Engineer: This site, on a bacterial metallopeptidase family protein, sets greasy side chains among charged ones, with helices beside a strand whose backbone offers hydrogen bonds. How does a nanobody satisfy all of that?

The target is MNRTLFEQLITHALARLPDTFRAALDNVEIVVEREPHPALLRRMGLRPDETLLGLYEGIPLPERGHGYTFAPPDIITLFQGPIEREAHGDPDAIAQLVEDVLLHELAHYFGFDEEQIRQIEAERDRQRQQHNQGGSA

The starting nanobody is QVQLVESGGGLVQPGGSLRLSCVDSRSISGNYSNNWYRQAPGKERELVAALVLGRVRIYADSVKGRFTISRDNAKNTVYLQMRDLKPEDTAVYYCNLYDLDRGEYSPWGQGTQVTVSS

Modelled complex:
């Protein structure tokens, strides 16, 4: 799909986060790239037949021992090519996978465990189903 | 309808800087994204930057590290700070607001022209 349309799915996914998760967002930057660089895949210990759908990069504030005048933002990268291939090019599947990938990357940064992530995803899925049924075309 | 007015465009040399302004005449409460788009002649309109829920920034890959979106709540103004401008940044720049609950964009304004001459 068009890059701008893909980026709009990210905006929609952010709005669907649970309130407690949205309250944890601060100083986050999201970037979309076509493909992960091969050097990144090797650094992550991935096999040549594996890929990344998303990546979180940041340094937790407690690990900084000095009062720097500024802190860089935490960066989440979504990889459009891998996501579209995993979704088999289906627009609805792409939208869902963008939401899932974004939630997983954010949850890892904030220290949520896999059980908490599953709970967040399940609640979002119920809310999305209610909106779709209430807004029948 | 939300009324948004773009300003701050102009003619600048490569490597120069500009700051675009987008005045939002409404006090914003709710789930919104403040967006900057651009459209060059013969090209599709593309997202440049978004400030989602006032907390999360999204940037096009072509502008990351050079452009910064911000908001001054006291002035109801969203800014696009552009640095290290390149000829390919030449376009009409538009701001809008996307209502995330309704799935609706605010009406497009006239935009502001940015020209980066070599």
């Amino acid at each position: 799909m068009n890059r701008t349309l893909f980026e709009q799915l990210i905006t929609h996914a952010l709005a669907r986060l649970p309130d407690t998760f949205r309250a944890a967002l601060d100083n986050v930057e999201i970037v979309v790239e076509r493909e992960p660089h091969p050097a990144l895949l090797r650094r992550m210990g991935l096999r040549p037949d594996e890929t990344l759908l998303g990546l979180y990069e940041g340094i937790p504030l407690p690990e900084r021992g000095h009062g720097y005048t500024f802190a860089p933002p935490d960066i989440i990268t979504l990889f459009q090519g891998p996501i579209e291939r995993e979704a088999h090019g289906d627009p609805d599947a792409i939208a869902q996978l963008v939401e899932d990938v974004l939630l997983h990357e954010l949850a890892h940064y904030f220290g949520f465990d896999e059980e908490q992530i599953r709970q967040i995803e399940a609640e979002r899925d119920r809310q999305r189903q209610q909106h779709n049924q209430g807004g029948s075309a | 309808q939300v009324q948004l007015v773009e300003s701050g465009g102009g003619l600048v040399q490569p490597g120069g800087s500009l700051r675009l302004s987008c005045v939002d005449s409404r006090s914003i409460s709710g789930n919104y994204s403040n967006n900057w788009y651009r459209q060059a002649p013969g090209k599709e309109r593309e997202l440049v930057a978004a400030l989602v829920l006032g907390r999360v920034r999204i940037y096009a890959d072509s502008v990351k590290g050079r452009f910064t979106i911000s908001r001054d709540n006291a002035k109801n103004t969203v800014y696009l700070q552009m640095r290290d401008l390149k000829p390919e940044d030449t376009a009409v720049y538009y701001c809008n607001l996307y209502d995330l609950d309704r799935g609706e964009y605010s009406p497009w304004g006239q935009g502001t022209q940015v020209t980066v001459s070599s």

Analyst: Its CDR2 pairs with that strand, while CDR2, CDR3 and framework side chains meet the helical surface. Every structure and change in binding here is computed, not measured. Numbering is sequential along each chain. Swaps are always in the binder, and the residues they touch are the target's.

Engineer: In CDR2, Ile58 packs against target Ile10; in CDR3, Tyr105 hydrogen-bonds to Gln8. What about Ile58 to Thr with Tyr105 to Ala?

Analyst: The predicted effect is negative. No reliable pose emerges, so lost grease and a lost hydrogen bond are only suspects.

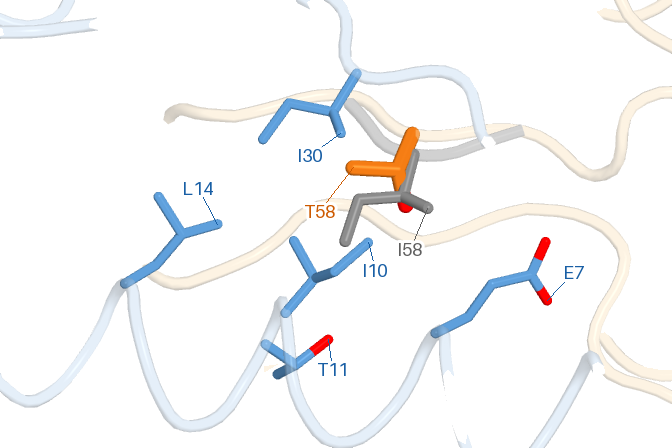
Ile58 to Thr near target Ile10, with old side chains gray, new ones orange and target residues blue. Throughout, dashed lines are the polar contacts of just the one model drawn; the text counts only contacts that most of the models share.

Engineer: CDR2's Val52 rests on target Thr11 and Leu14, and Tyr59 on Glu29, with a backbone bond to Ile30. Suppose we take Val52 to Trp, Tyr59 to His and Tyr105 to Ser?

Analyst: Predicted affinity is lower, and the placement is uncertain. Trp may crowd the helix, but three swaps obscure the cause.

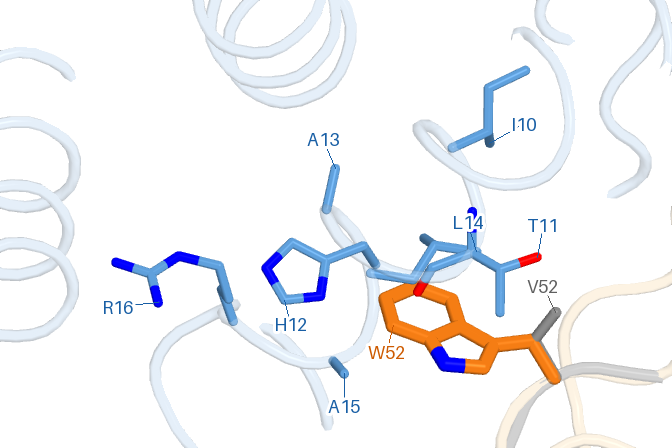
Val52 to Trp beside target Thr11 and Leu14.

Engineer: At those same helix contacts, how about Val52 to Ala, Ile58 to Pro and Tyr105 to Trp?

Analyst: The calculation disfavors it and finds no convincing pose. Proline lacks a backbone NH and could distort the pairing strand.

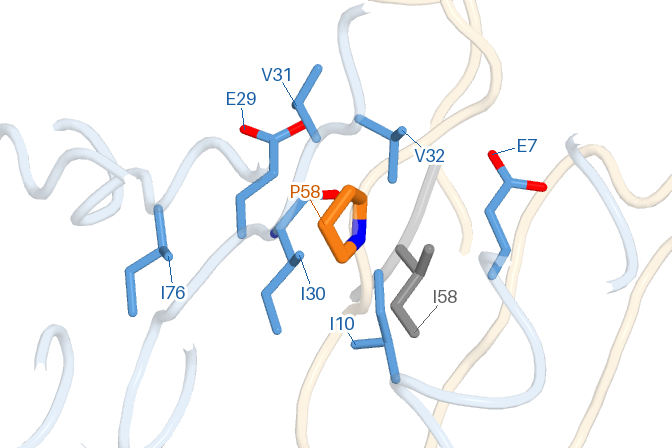
Ile58 to Pro near target Ile10 and Ile30.

Engineer: CDR1's Ser33 grazes target Thr11, and CDR3's Leu100 covers Thr11 and Ala15. What of Ser33 to Ala, Val52 to Leu and Leu100 to Phe?

Analyst: This mutant is computed to be unfavorable. Two larger side chains near Thr11 might fit poorly, though no dependable structure shows it.

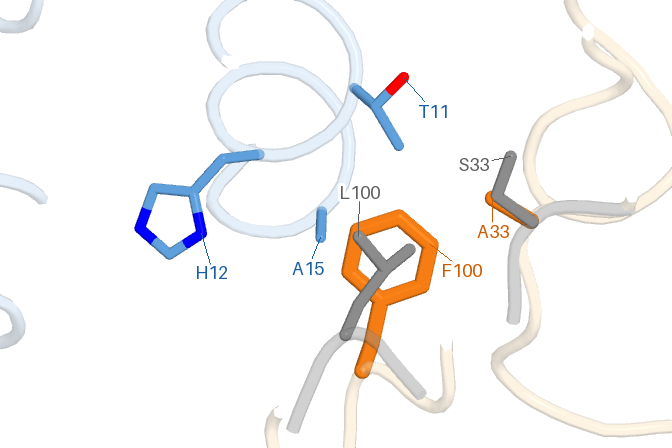
Leu100 to Phe and Ser33 to Ala by target Thr11, His12 and Ala15.

Engineer: CDR2's Arg55 brushes target Arg22, Leu25, Asn27 and Val28, and CDR3's Tyr98 brushes Thr11. Take Arg55 to Tyr, Ile58 to Val and Tyr98 to Leu.

Analyst: That is predicted to destabilize the complex. With the pose unresolved, contacts cannot explain why.

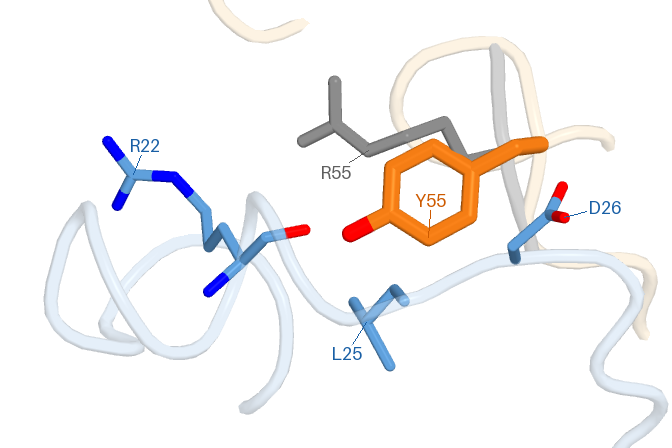
Arg55 to Tyr near target Arg22, Leu25 and Asp26.

Engineer: And just Ser33 to Ala and Tyr98 to Leu, the two positions skimming target Thr11?

Analyst: Predicted affinity is higher, and this becomes the working design. Ala33 still skims Thr11, while Leu98 packs against His12. That packing may help, although the binder loses hydrogen bonds from Glu44 to target Asn2 and from Tyr59 to Ile30. Both swaps appeared in disfavored mutants, so a poor combination need not condemn its parts.

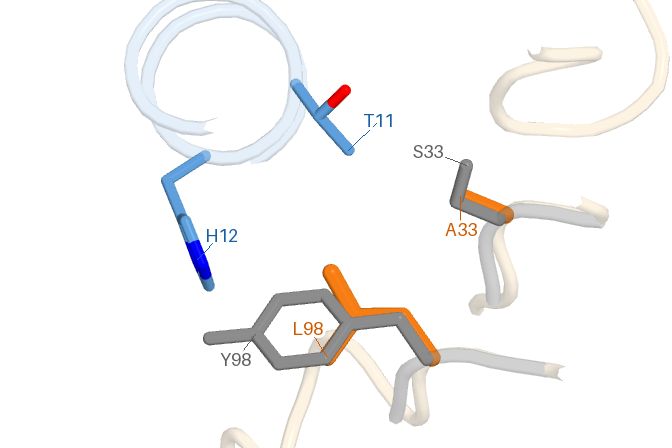
Tyr98 to Leu and Ser33 to Ala beside target Thr11 and His12.

Engineer: Arg55 touches only lightly, Arg57 pairs its backbone with target Val28 and Ile30, and CDR3's Gly103 has no lasting contact. What about Arg55 to Lys, Arg57 to Lys and Gly103 to Asp?

Analyst: The calculation favors this mutant, so all three swaps carry forward. Lys55 hydrogen-bonds to the backbone of target Arg22 and Ala23 and lies against Leu25. Lys57 keeps the strand pairing, Asp103 bonds to His12, and both lost bonds return. The added polar contacts plausibly contribute, but no swap is isolated.

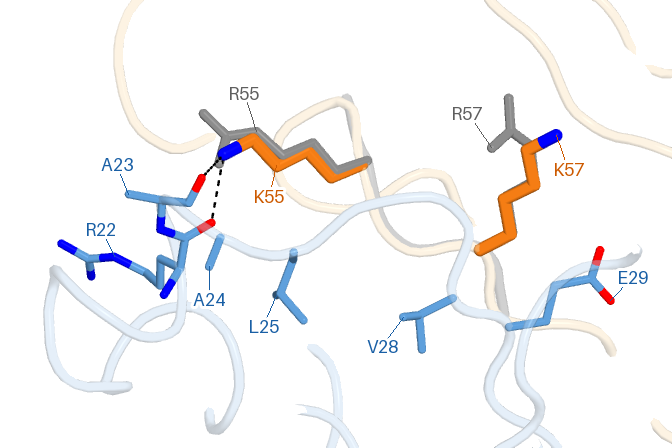
Arg55 to Lys and Arg57 to Lys near target Arg22, Ala23, Leu25 and Val28.

Engineer: CDR1's Asn31 just reaches target Arg22. What if Asn31 to Glu joins Val52 to Leu at the helix and Lys57 to Tyr at the strand?

Analyst: The predicted effect is strongly negative, with no trustworthy pose. Leu52 recurs from an earlier disfavored mutant, which is suggestive but not decisive.

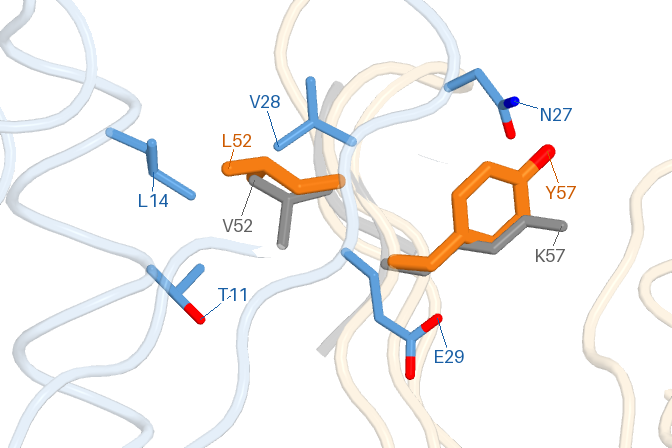
Lys57 to Tyr and Val52 to Leu near target Thr11, Leu14, Val28 and Glu29.

Engineer: What about Val52 to His and Ile58 to His, over target Thr11, Leu14 and Ile10?

Analyst: Predicted affinity is much lower. The binding geometry is uncertain, but polar rings probably suit this greasy patch poorly.

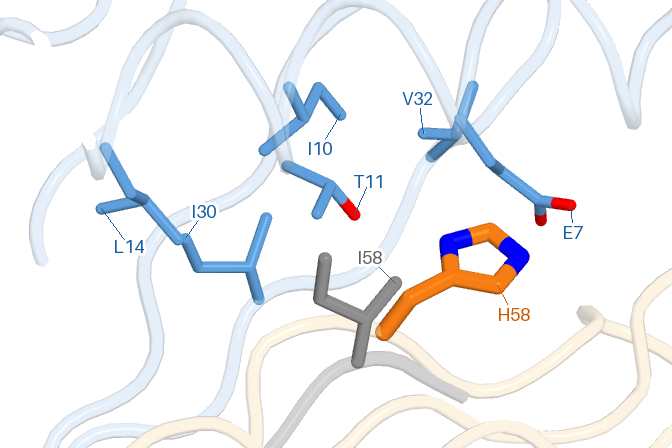
Ile58 to His near target Ile10, Leu14 and Ile30.

Engineer: Asn31 is near target Arg22, Lys57 pairs with the strand, and Tyr105 now only grazes Gln8 and His12. How do Asn31 to Asp, Lys57 to Arg and Tyr105 to Phe fare?

Analyst: The predicted effect is about neutral, and the working design stays. Asp31 forms a salt bridge with Arg22, Arg57 retains the pairing, and Phe105 brushes Gln8. However, Glu44 loses its bond to target Asn2, and Lys55 its bond to Ala23. Gains and losses may cancel, and exposed salt bridges often add little.

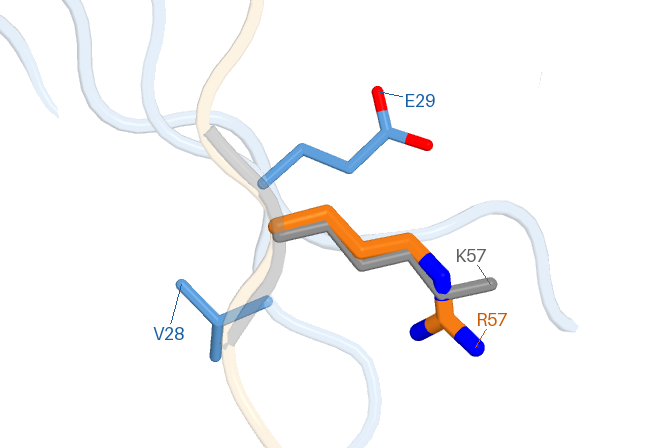
Lys57 to Arg beside target Val28 and Glu29.

Engineer: Leu98 now lightly touches target Thr11 and His12, and Leu100 covers both plus Ala15. Consider Leu98 to Gly, Leu100 to Val and Tyr105 to Asn.

Analyst: The combination is computed to be unfavorable and is dropped. Gly98 makes no persistent contact, Val100 misses Ala15, and Asn105 only skims Gln8. Smaller side chains seem to leave the helix less covered.

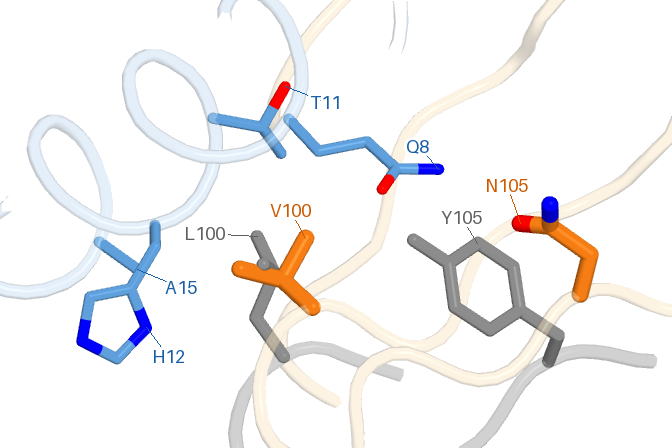
Leu100 to Val and Tyr105 to Asn by target Gln8, Thr11, His12 and Ala15.

Engineer: CDR2's Leu53 leans on target Arg22, and Asp103 bonds to His12. What follows from Leu53 to Gly, Asp103 to Glu and Tyr105 to Asp?

Analyst: They are predicted to destabilize the complex greatly. Gly53 and Asp105 make no stable contact, Glu103 touches His12 without the hydrogen bond, and Lys55 loses its bond to Arg22. Leu53 may both cover that arginine and steady the loop.

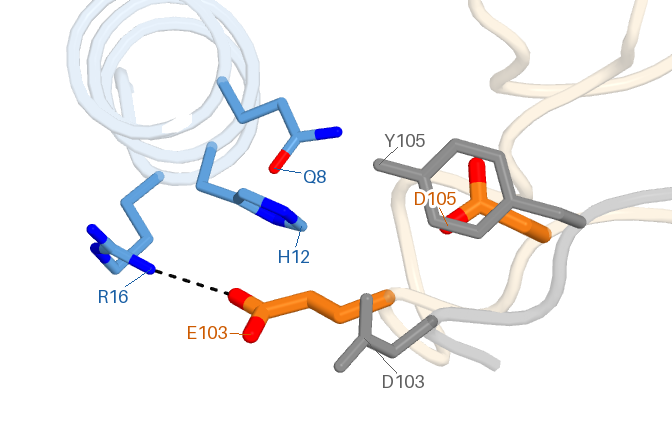
Asp103 to Glu and Tyr105 to Asp near target Gln8, His12 and Arg16.

Engineer: Leu53 and Lys55 both engage target Arg22, and Ile58 meets Ile10. How about Leu53 to Met, Lys55 to Gly and Ile58 to Leu?

Analyst: The calculation strongly disfavors them. Leu58 reaches Glu7, Ile10 and Ile30, but Met53 hardly meets Arg22, Gly55 loses the hydrogen bonds, and Glu44 releases target Asn2. Wider packing at one position apparently cannot offset these losses.

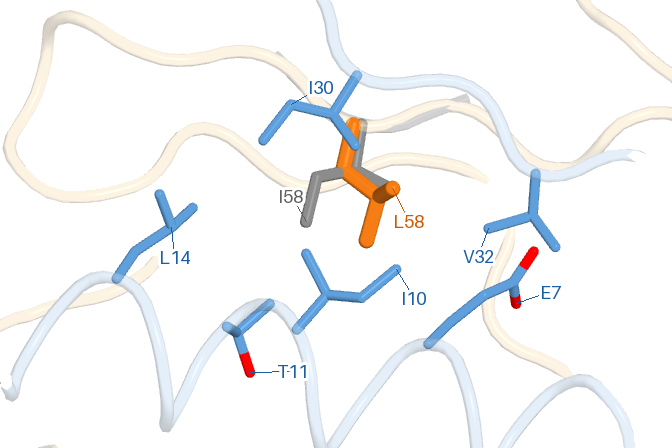
Ile58 to Leu among target Glu7, Ile10 and Ile30.

Engineer: And at that Arg22 contact alone, Leu53 to Thr with Lys55 to Ile?

Analyst: Predicted affinity falls sharply, and the pose is in doubt. Ile has no amino group to offer backbone carbonyls, which may be part of the cause.

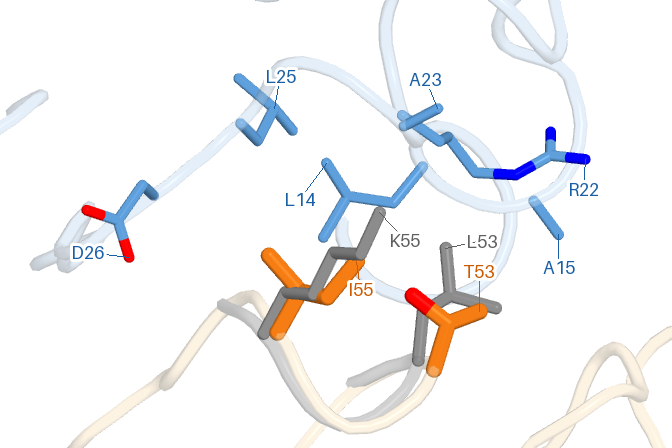
Lys55 to Ile and Leu53 to Thr near target Arg22, Ala23 and Leu25.

Engineer: What of Ile58 to Tyr, over target Ile10, with Leu100 to Gln, over Thr11, His12 and Ala15?

Analyst: This mutant is computed to be highly unfavorable, without a credible pose. Extra bulk at one packing position or polarity at the other could be responsible.

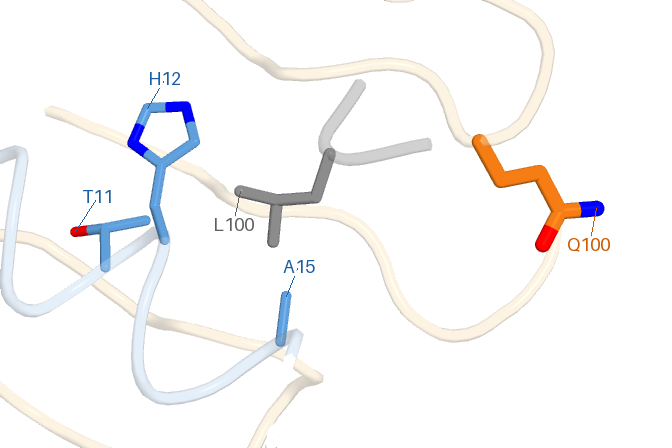
Leu100 to Gln beside target Thr11, His12 and Ala15.

Engineer: Asn31 grazes target Arg22, while Tyr59 rests on Glu29 and bonds to Ile30. What about Asn31 to Met and Tyr59 to Val?

Analyst: The predicted effect is positive, and both swaps join the working design. Met31 packs against Ala15, Val59 keeps both strand contacts, and binder Ile58 gains Glu7 and Thr11. Added nonpolar cover and valine's preference for strands may each help.

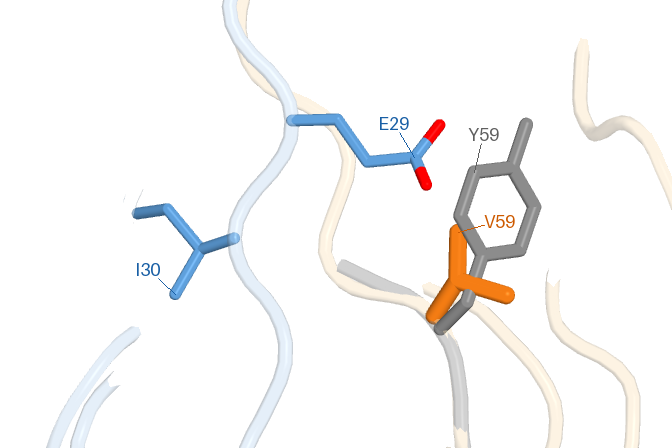
Tyr59 to Val beside target Glu29 and Ile30.

Engineer: Which design is best overall?

Analyst: That last mutant, with a confident modelled interface and far higher predicted affinity than the start. It carries Met31, Ala33, Lys55, Lys57, Val59, Leu98 and Asp103.

Its sequence is QVQLVESGGGLVQPGGSLRLSCVDSRSISGMYANNWYRQAPGKERELVAALVLGKVKIVADSVKGRFTISRDNAKNTVYLQMRDLKPEDTAVYYCNLLDLDRDEYSPWGQGTQVTVSS

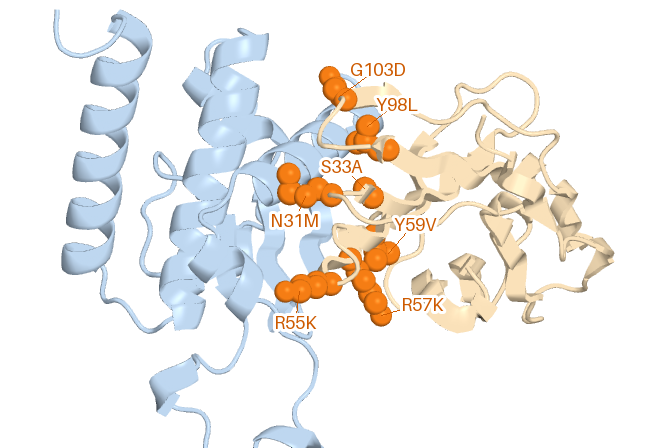
The whole final complex, with the target pale blue, the binder pale orange and the changed side chains as orange spheres.

Engineer: So what does this target want?

Analyst: The predictions favor aliphatic cover for the helix from target Glu7 to Ala15, supplied by binder Met31, Leu47, Val52, Val56, Ile58 and Leu100. They favor backbone pairing from binder positions 57 and 59 to target Val28 and Ile30, which persists with Lys or Arg at 57 and Tyr or Val at 59. At target Arg22, they favor Leu53 for packing and Lys55 for a backbone hydrogen bond. Asp103 arrived in a favored mutant, though its His12 bond is not evident in the final model.

Avoid disturbing Val52, Leu53, Ile58 or Leu100, or stripping the amino group from Lys55. Every mutant doing so is disfavored, although each carried several swaps, so individual blame remains an inference.